The starting design is a 64-residue helical minibinder, and it sits uncertainly: the prediction finds no dependable placement for it on its target, the CRISPR system Cms protein Csm2. Every structure and binding outcome here comes from computation, and nothing has been measured.

Target sequence: MSNGGLPKIVFWADEKAEMINPDLFSTVAEAWAKKIKEVGKIAKDKNKISQIRKFYDEVLLFSDRVKNEDQFKKMLPYLKMLNAKAAYADGRNHITKEFKDFIQDCVSLVNTKKDFDIFVKFFEAFMGFYRYYDELFDRRMRR

Starting design: MSEREEAIKLFEEFHRVVRELAKKGELTDEIAFLFAEYVGEVFNGEPTEEVLEEMREYIRKYRQ

Modelled complex:
Amino acid sequence: MSNGGLPKIVFWADEKAEMINPDLFSTVAEAWAKKIKEVGKIAKDKNKISQIRKFYDEVLLFSDRVKNEDQFKKMLPYLKMLNAKAAYADGRNHITKEFKDFIQDCVSLVNTKKDFDIFVKFFEAFMGFYRYYDELFDRRMRR
Amino acid sequence: MSEREEAIKLFEEFHRVVRELAKKGELTDEIAFLFAEYVGEVFNGEPTEEVLEEMREYIRKYRQ
Repeated sequence: MSNGGLPKIVFWADEKAEMINPDLFSTVAEAWAKKIKEVGKIAKDKNKISQIRKFYDEVLLFSDRVKNEDQFKKMLPYLKMLNAKAAYADGRNHITKEFKDFIQDCVSLVNTKKDFDIFVKFFEAFMGFYRYYDELFDRRMRR
Repeated sequence: MSEREEAIKLFEEFHRVVRELAKKGELTDEIAFLFAEYVGEVFNGEPTEEVLEEMREYIRKYRQ
């Protein structure tokens, strides 16, 4: 099972109490970033940061436009189009299944403006760890 | 050591603090959000001295 070693992505420890999953931005974001970088290197250098960043930049564009629940509801179908874009990028051998799964899992959890706000922050943490492991793996390769 | 290498080492120390707080059940949403911002600023941008000093203050506070 290819993703059995990755932690499940869950935004809320208690959504009604607005308690965020305490592992989300640290342990979960780090584990997914590390794995996606690792498998991309093995798969002939897929998951280049330029390819990953295209998705993050689109999420940021949505974040700039979506300030309330009504705007979120109107933009939700376009957010879900990220699934199709990930399938395209996978089919063109730019990304691996693990990053496609990352996108699909995250998008499936976004049903409200509050969910979307957490997703934006989670993706931000993921991108930071992704850059961190990109630099760390380069240092190891030079040894 | 470059300023970037110093920022990365500082972040690694803060990351350990955050993981310890989460393990103890003491990680607040406020600190969790700041952690996400600091990860982004250190690795995707150029962190300001203000950000680095904020990390130092949290490290000192929670390493006691």

Each step makes one or two substitutions in the parent sequence, meaning the best design so far. Substitutions are always in the binder.

## Step 1: N44Y

N44Y puts a large aromatic ring in place of Asn44, a small polar residue in the binder's second helix with no known partner. Is the predicted binding better, worse or tied? It is worse. The variant has no reliable placement either, so contacts cannot explain the drop.

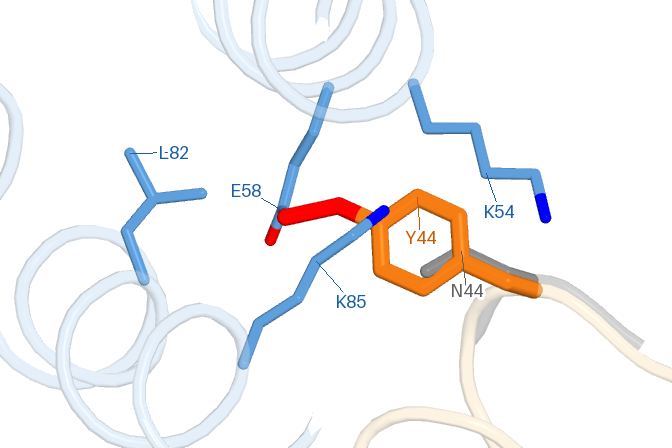
N44Y near target Lys54, Glu58, Leu82 and Lys85, with the old binder laid onto the new pose (old side chain gray, new one orange, target residues blue). Only one of the repeated predictions is pictured each time, with dashes for its possible hydrogen bonds; a bond that most other predictions lack is treated as absent in the text.

## Step 2: F35R

F35R exchanges Phe35, also in the second helix and without established contacts, for arginine. Where should the variant rank against the parent sequence in predicted binding? Below it. Its position remains uncertain, though a charged, flexible chain may be a poor stand-in for a hydrophobic ring.

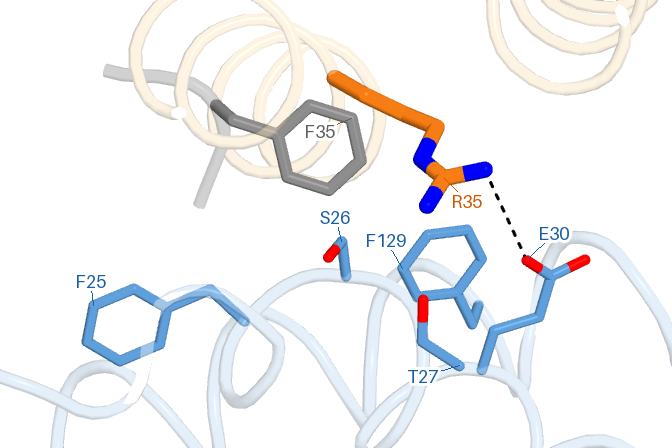
F35R with target Phe25, Ser26, Thr27, Glu30 and Phe129.

## Step 3: N44I

N44I gives the still unpartnered Asn44 a branched hydrocarbon side chain. Does this help or hurt predicted binding? It hurts. No trustworthy interface appears, and neither of the two more hydrophobic residues tried here has improved the starting design.

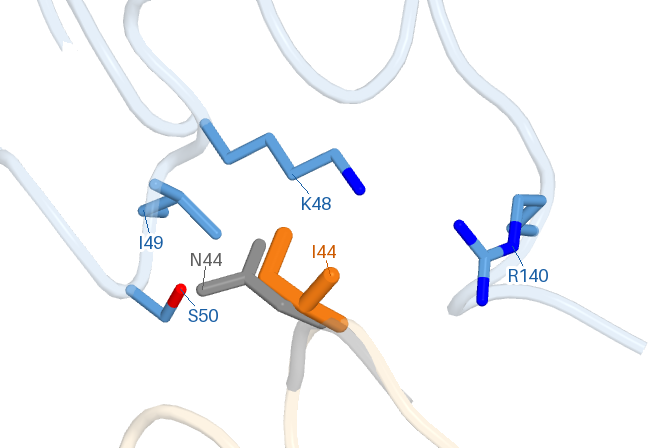
N44I near target Lys48, Ile49, Ser50 and Arg140, with the old binder laid onto the new pose.

## Step 4: V18T/L27A

V18T/L27A adds a hydroxyl at Val18 in the first helix and shortens Leu27 in the following loop. Neither has a defined target contact. Is it true that the variant is predicted to bind less tightly than the parent sequence? It is true. The pose stays unresolved. Both substitutions remove hydrophobic surface, which could matter, but their effects cannot be separated.

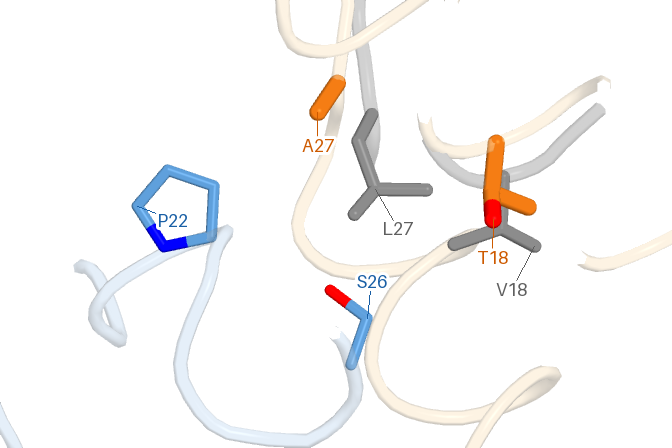
V18T/L27A with target Pro22 and Ser26.

## Step 5: R19Y/F43V

R19Y/F43V introduces a ring at Arg19 in the first helix and removes one at Phe43 in the second, both sites without assignable contacts. Does modelled binding come out better, worse or even? Worse. The binder still finds no definite site, and either substitution could be responsible.

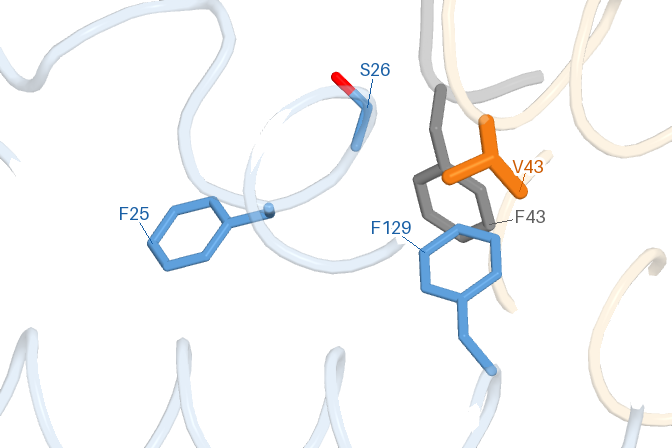
F43V near target Phe25, Ser26 and Phe129, with the old binder laid onto the new pose.

## Step 6: V39I

V39I adds a single carbon to Val39, a second-helix residue whose partners are undetermined. Should it rank above, below or level with the parent sequence? Its predicted binding ranks below. Even this conservative substitution has a cost, although the pose is too doubtful to show why.

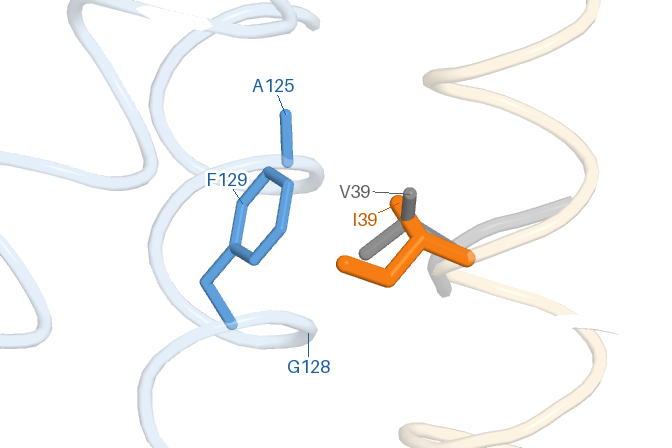
V39I with target Ala125, Gly128 and Phe129.

## Step 7: F33R

F33R puts a positive charge at Phe33 in the second helix, where no contact can be trusted so far. Is that expected to help binding or hurt it? It hurts. The position may prefer a nonpolar side chain, an inference from chemistry alone because the complex remains ill defined.

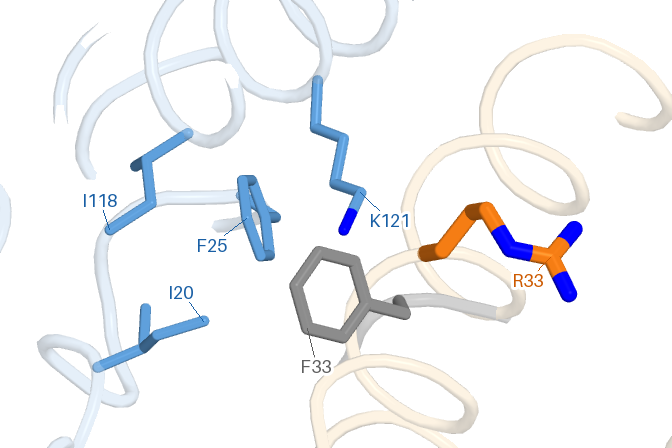
F33R with target Ile20, Phe25, Ile118 and Lys121.

## Step 8: L27V

L27V keeps the loop residue Leu27 hydrophobic but shortens it; the leucine has no firm contact to compare. Does the variant bind less tightly in the prediction? Yes, and it too lacks a settled pose. With the earlier alanine variant, this suggests that leucine's length may be useful.

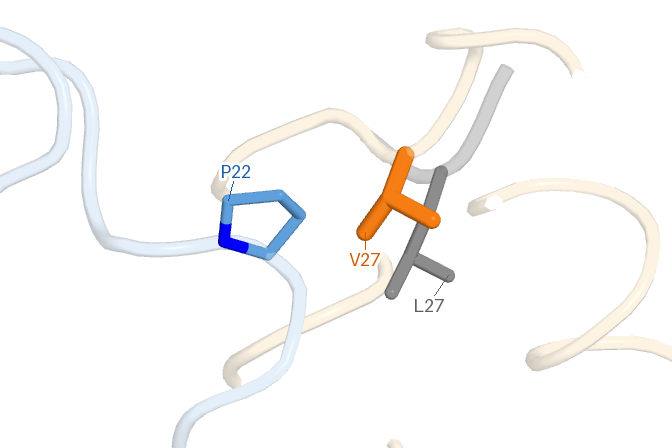
L27V with target Pro22.

## Step 9: V39F

V39F replaces Val39, still without known partners, with a bulky ring. Would you call the computed binding better, worse or a tie? It is worse, with no credible interface. Isoleucine and phenylalanine both fall short of valine, so room at this position may be limited.

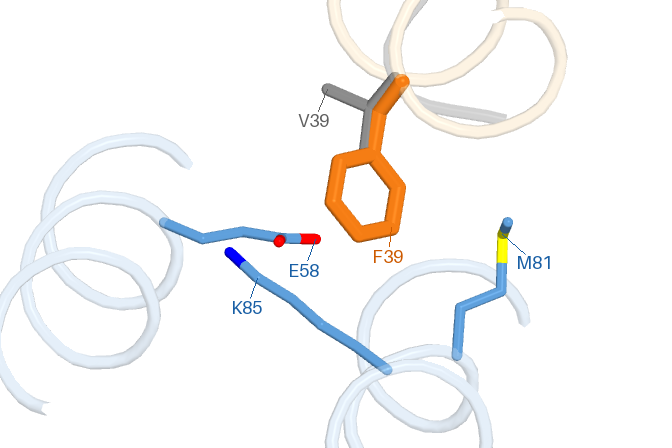
V39F near target Glu58, Met81 and Lys85, with the old binder laid onto the new pose.

## Step 10: R4H/H15I

R4H/H15I changes two first-helix residues with no secure contacts, shortening the positive Arg4 and making His15 aliphatic. How does predicted binding rank against the parent sequence? Lower. The placement is again unreliable, leaving no structural explanation and no way to divide the effect.

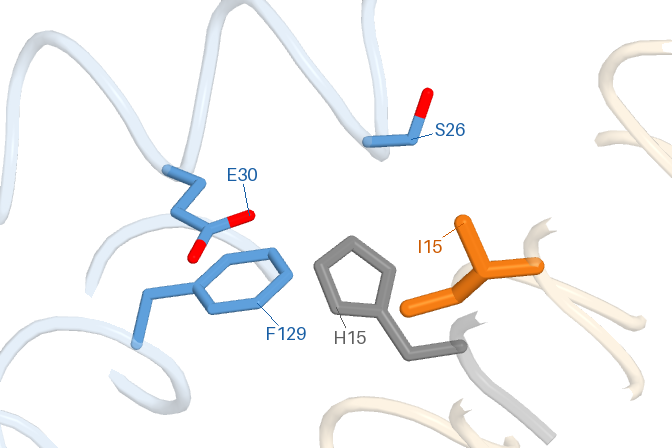
H15I with target Ser26, Glu30 and Phe129.

## Step 11: R4Y/H15F

R4Y/H15F puts aromatic rings at the same two positions, whose partners remain unknown. Does the pair help or hurt modelled binding? It hurts, and the pose stays in doubt. Both pairs give up arginine's charge and histidine's polar ring, so either loss might matter.

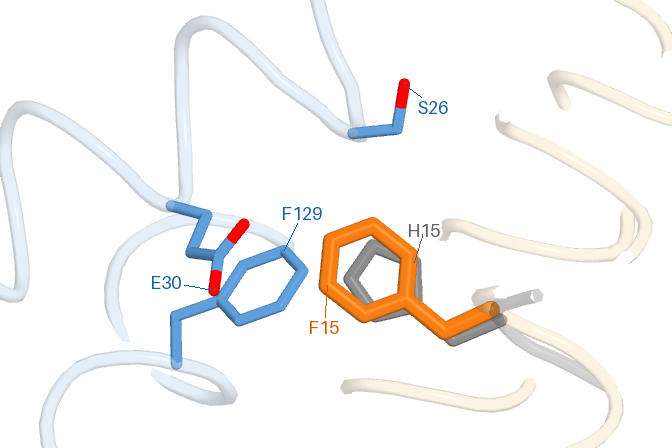
H15F with target Ser26, Glu30 and Phe129.

## Step 12: E12G

E12G removes the side chain of Glu12, a first-helix residue with no identified partner. True or false: is weaker binding predicted? True. There are no dependable contacts to consult, but glycine tends to destabilize helices, which is a plausible cause.

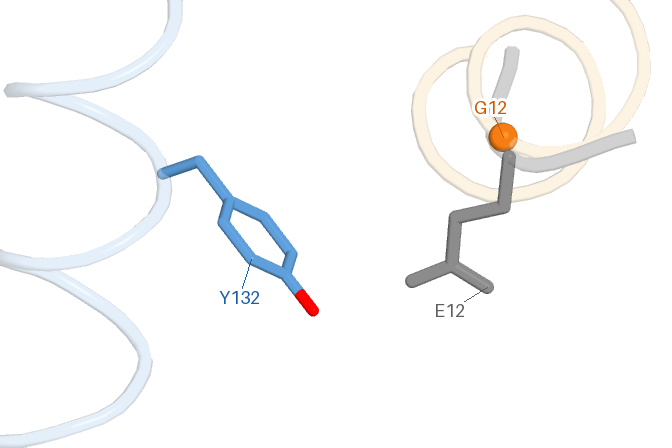
E12G with target Tyr132.

## Step 13: L27E/A36V

L27E/A36V makes the loop's Leu27 acidic and enlarges Ala36 in the second helix. Neither has a confirmed contact. Is binding expected to be better, worse or unchanged? Worse, with the binder still unplaced. The new charge or the added bulk could be at fault; all three variants lacking Leu27 have ranked lower.

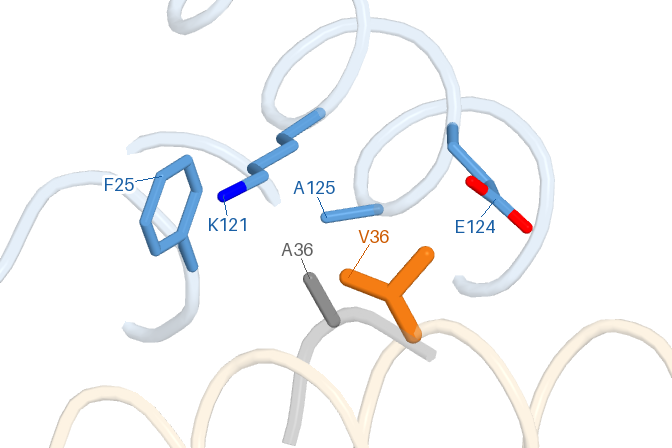
A36V with target Phe25, Lys121, Glu124 and Ala125.

## Step 14: R19K/F43Y

R19K/F43Y keeps a positive charge at Arg19 and adds a hydroxyl to Phe43, both without defined contacts. Where does predicted binding stand relative to the parent sequence? Above it, and this variant becomes the new parent.

The binder now has a credible pose. Its Tyr43 rests against target Gly128, Phe129 and Tyr132, while its Lys19 only grazes target Thr27. Glycine leaves an open patch on a helix where a flat ring can lie, which may favor tyrosine here. However, phenylalanine has a ring too, and neither substitution is tested alone, so the gain belongs to the pair.

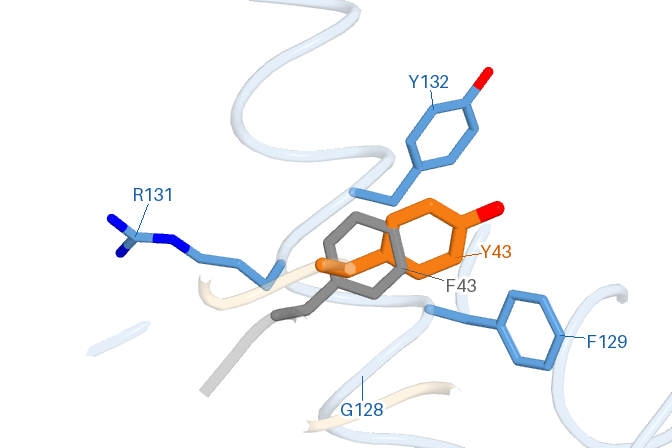
F43Y with target Gly128, Phe129, Arg131 and Tyr132.

## Step 15: V39A

V39A trims binder Val39, which in the new parent nestles against target Ala125, Gly128 and Phe129. Does this help or hurt predicted binding? It hurts greatly, and the well-defined pose is lost. Alanine probably cannot fill the space over the target's small alanine and glycine. Since larger residues also ranked lower in the starting design, valine appears to be a close fit.

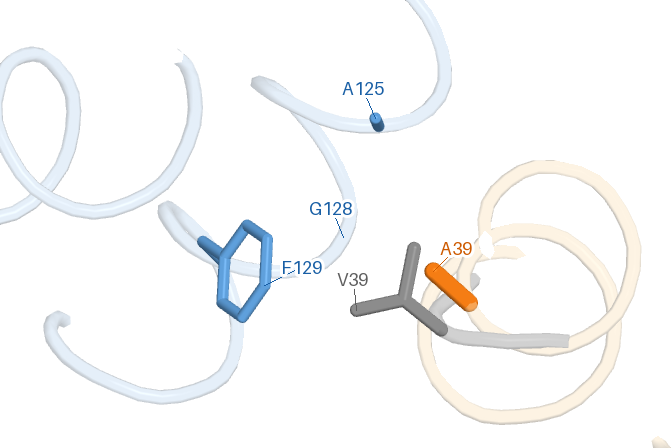
V39A with target Ala125, Gly128 and Phe129.

## Step 16: D29N

D29N turns the carboxylate of binder Asp29 into a neutral amide. This residue, early in the second helix, lies against Ile20 in a target loop. Is the variant predicted to bind less tightly than the parent sequence? No, it is predicted to bind far more tightly, and D29N is carried forward.

Asn29 keeps the Ile20 contact and adds hydrogen bonds to the backbone of target Glu18 and Ile20. An amide can donate hydrogen bonds to backbone carbonyls, which a charged aspartate cannot. That likely explains the gain, perhaps aided by removing a negative charge near Glu18.

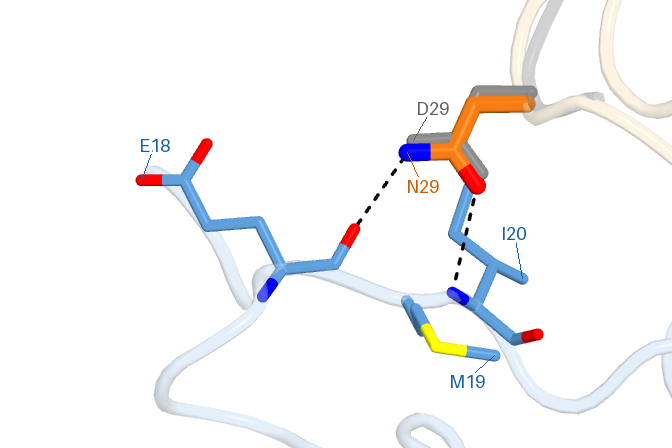
D29N with target Glu18, Met19 and Ile20.

## Step 17: F33L

F33L substitutes a smaller hydrophobic residue for binder Phe33, which touches target Ile20, Phe25, Ile118 and Lys121. Is computed binding better, worse or tied? It is better, and F33L joins the parent sequence.

Leu33 keeps Ile20, Phe25 and Lys121 but no longer reaches Ile118, so added contacts do not explain the improvement. Leucine may simply fit this largely nonpolar patch more comfortably than a rigid ring, a reading consistent with arginine's earlier poor showing.

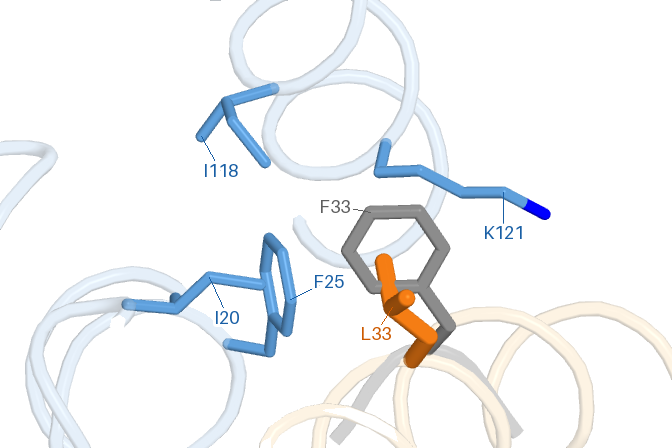
F33L with target Ile20, Phe25, Ile118 and Lys121.

## Step 18: E37K/N44Y

E37K/N44Y reverses the charge of binder Glu37, which just brushes target Glu124, and enlarges Asn44, which leans on target Arg131. How should its predicted binding rank against the parent sequence? About level, so the parent is retained.

Lys37 remains only marginally in touch with Glu124. Tyr44 hydrogen-bonds to target Arg53, lies against Tyr56, Met127 and Arg131, and makes a backbone hydrogen bond with Arg131. Elsewhere, binder Ala22 loses its contact with target Pro22. Gains and losses may cancel, though the two substitutions cannot be judged separately. N44Y alone also brought no benefit in the starting design.

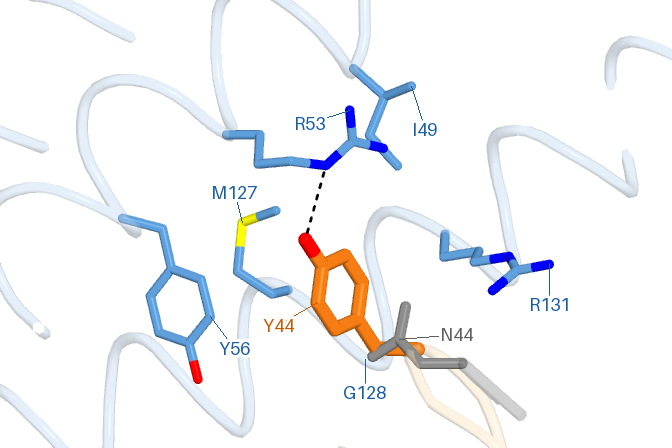
N44Y with target Ile49, Arg53, Tyr56, Met127, Gly128 and Arg131.

## What the target wants

The best design overall carries R19K/D29N/F33L/F43Y. It ranks far above the start in predicted binding, and its modelled interface is well defined.

Final design: MSEREEAIKLFEEFHRVVKELAKKGELTNEIALLFAEYVGEVYNGEPTEEVLEEMREYIRKYRQ

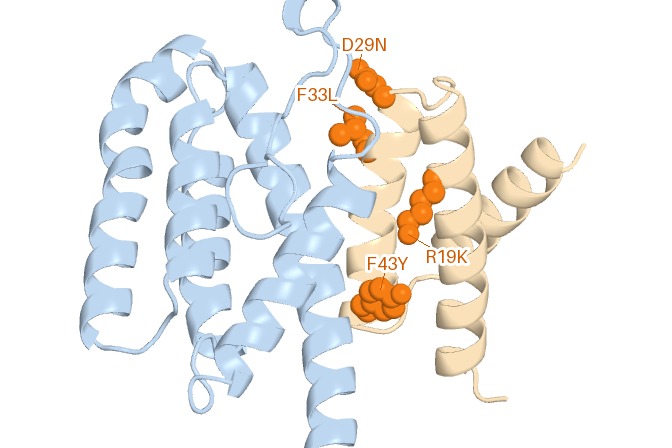
The final complex, with the target pale blue, the binder pale orange and side chains that differ from the start as orange spheres.

The predictions favor a mostly hydrophobic helix laid across target Phe25 and the stretch from Lys121 to Tyr132. The binder's second helix carries most of this interface. Ala32, Leu33, Phe35 and Ala36 gather around target Phe25, with Phe35 also reaching Ser26 and Phe129. Val39 and Tyr43 cover target Gly128 and Phe129, and Asn44 meets Arg131.

The best-supported preferences are a neutral hydrogen-bond donor at binder position 29, facing the target's loop backbone, a medium aliphatic residue at 33, and valine at 39. Tyrosine at 43 is favored together with lysine at 19.

Around this core, binder Ala22 and Leu27 touch target Pro22, His15 rests on target Phe129, and Arg4 forms a salt bridge with target Glu135. Variants replacing Leu27, or Arg4 and His15 together, ranked lower, but all were made before the pose was clear, so the case for keeping them is more tentative.

The predictions argue against aspartate at 29 and shrinking Val39 and, less firmly, against enlarging Val39, arginine at 33 or 35, and glycine at 12. They favor side chains matched to their site in size and polarity, since extra contacts alone need not improve predicted binding.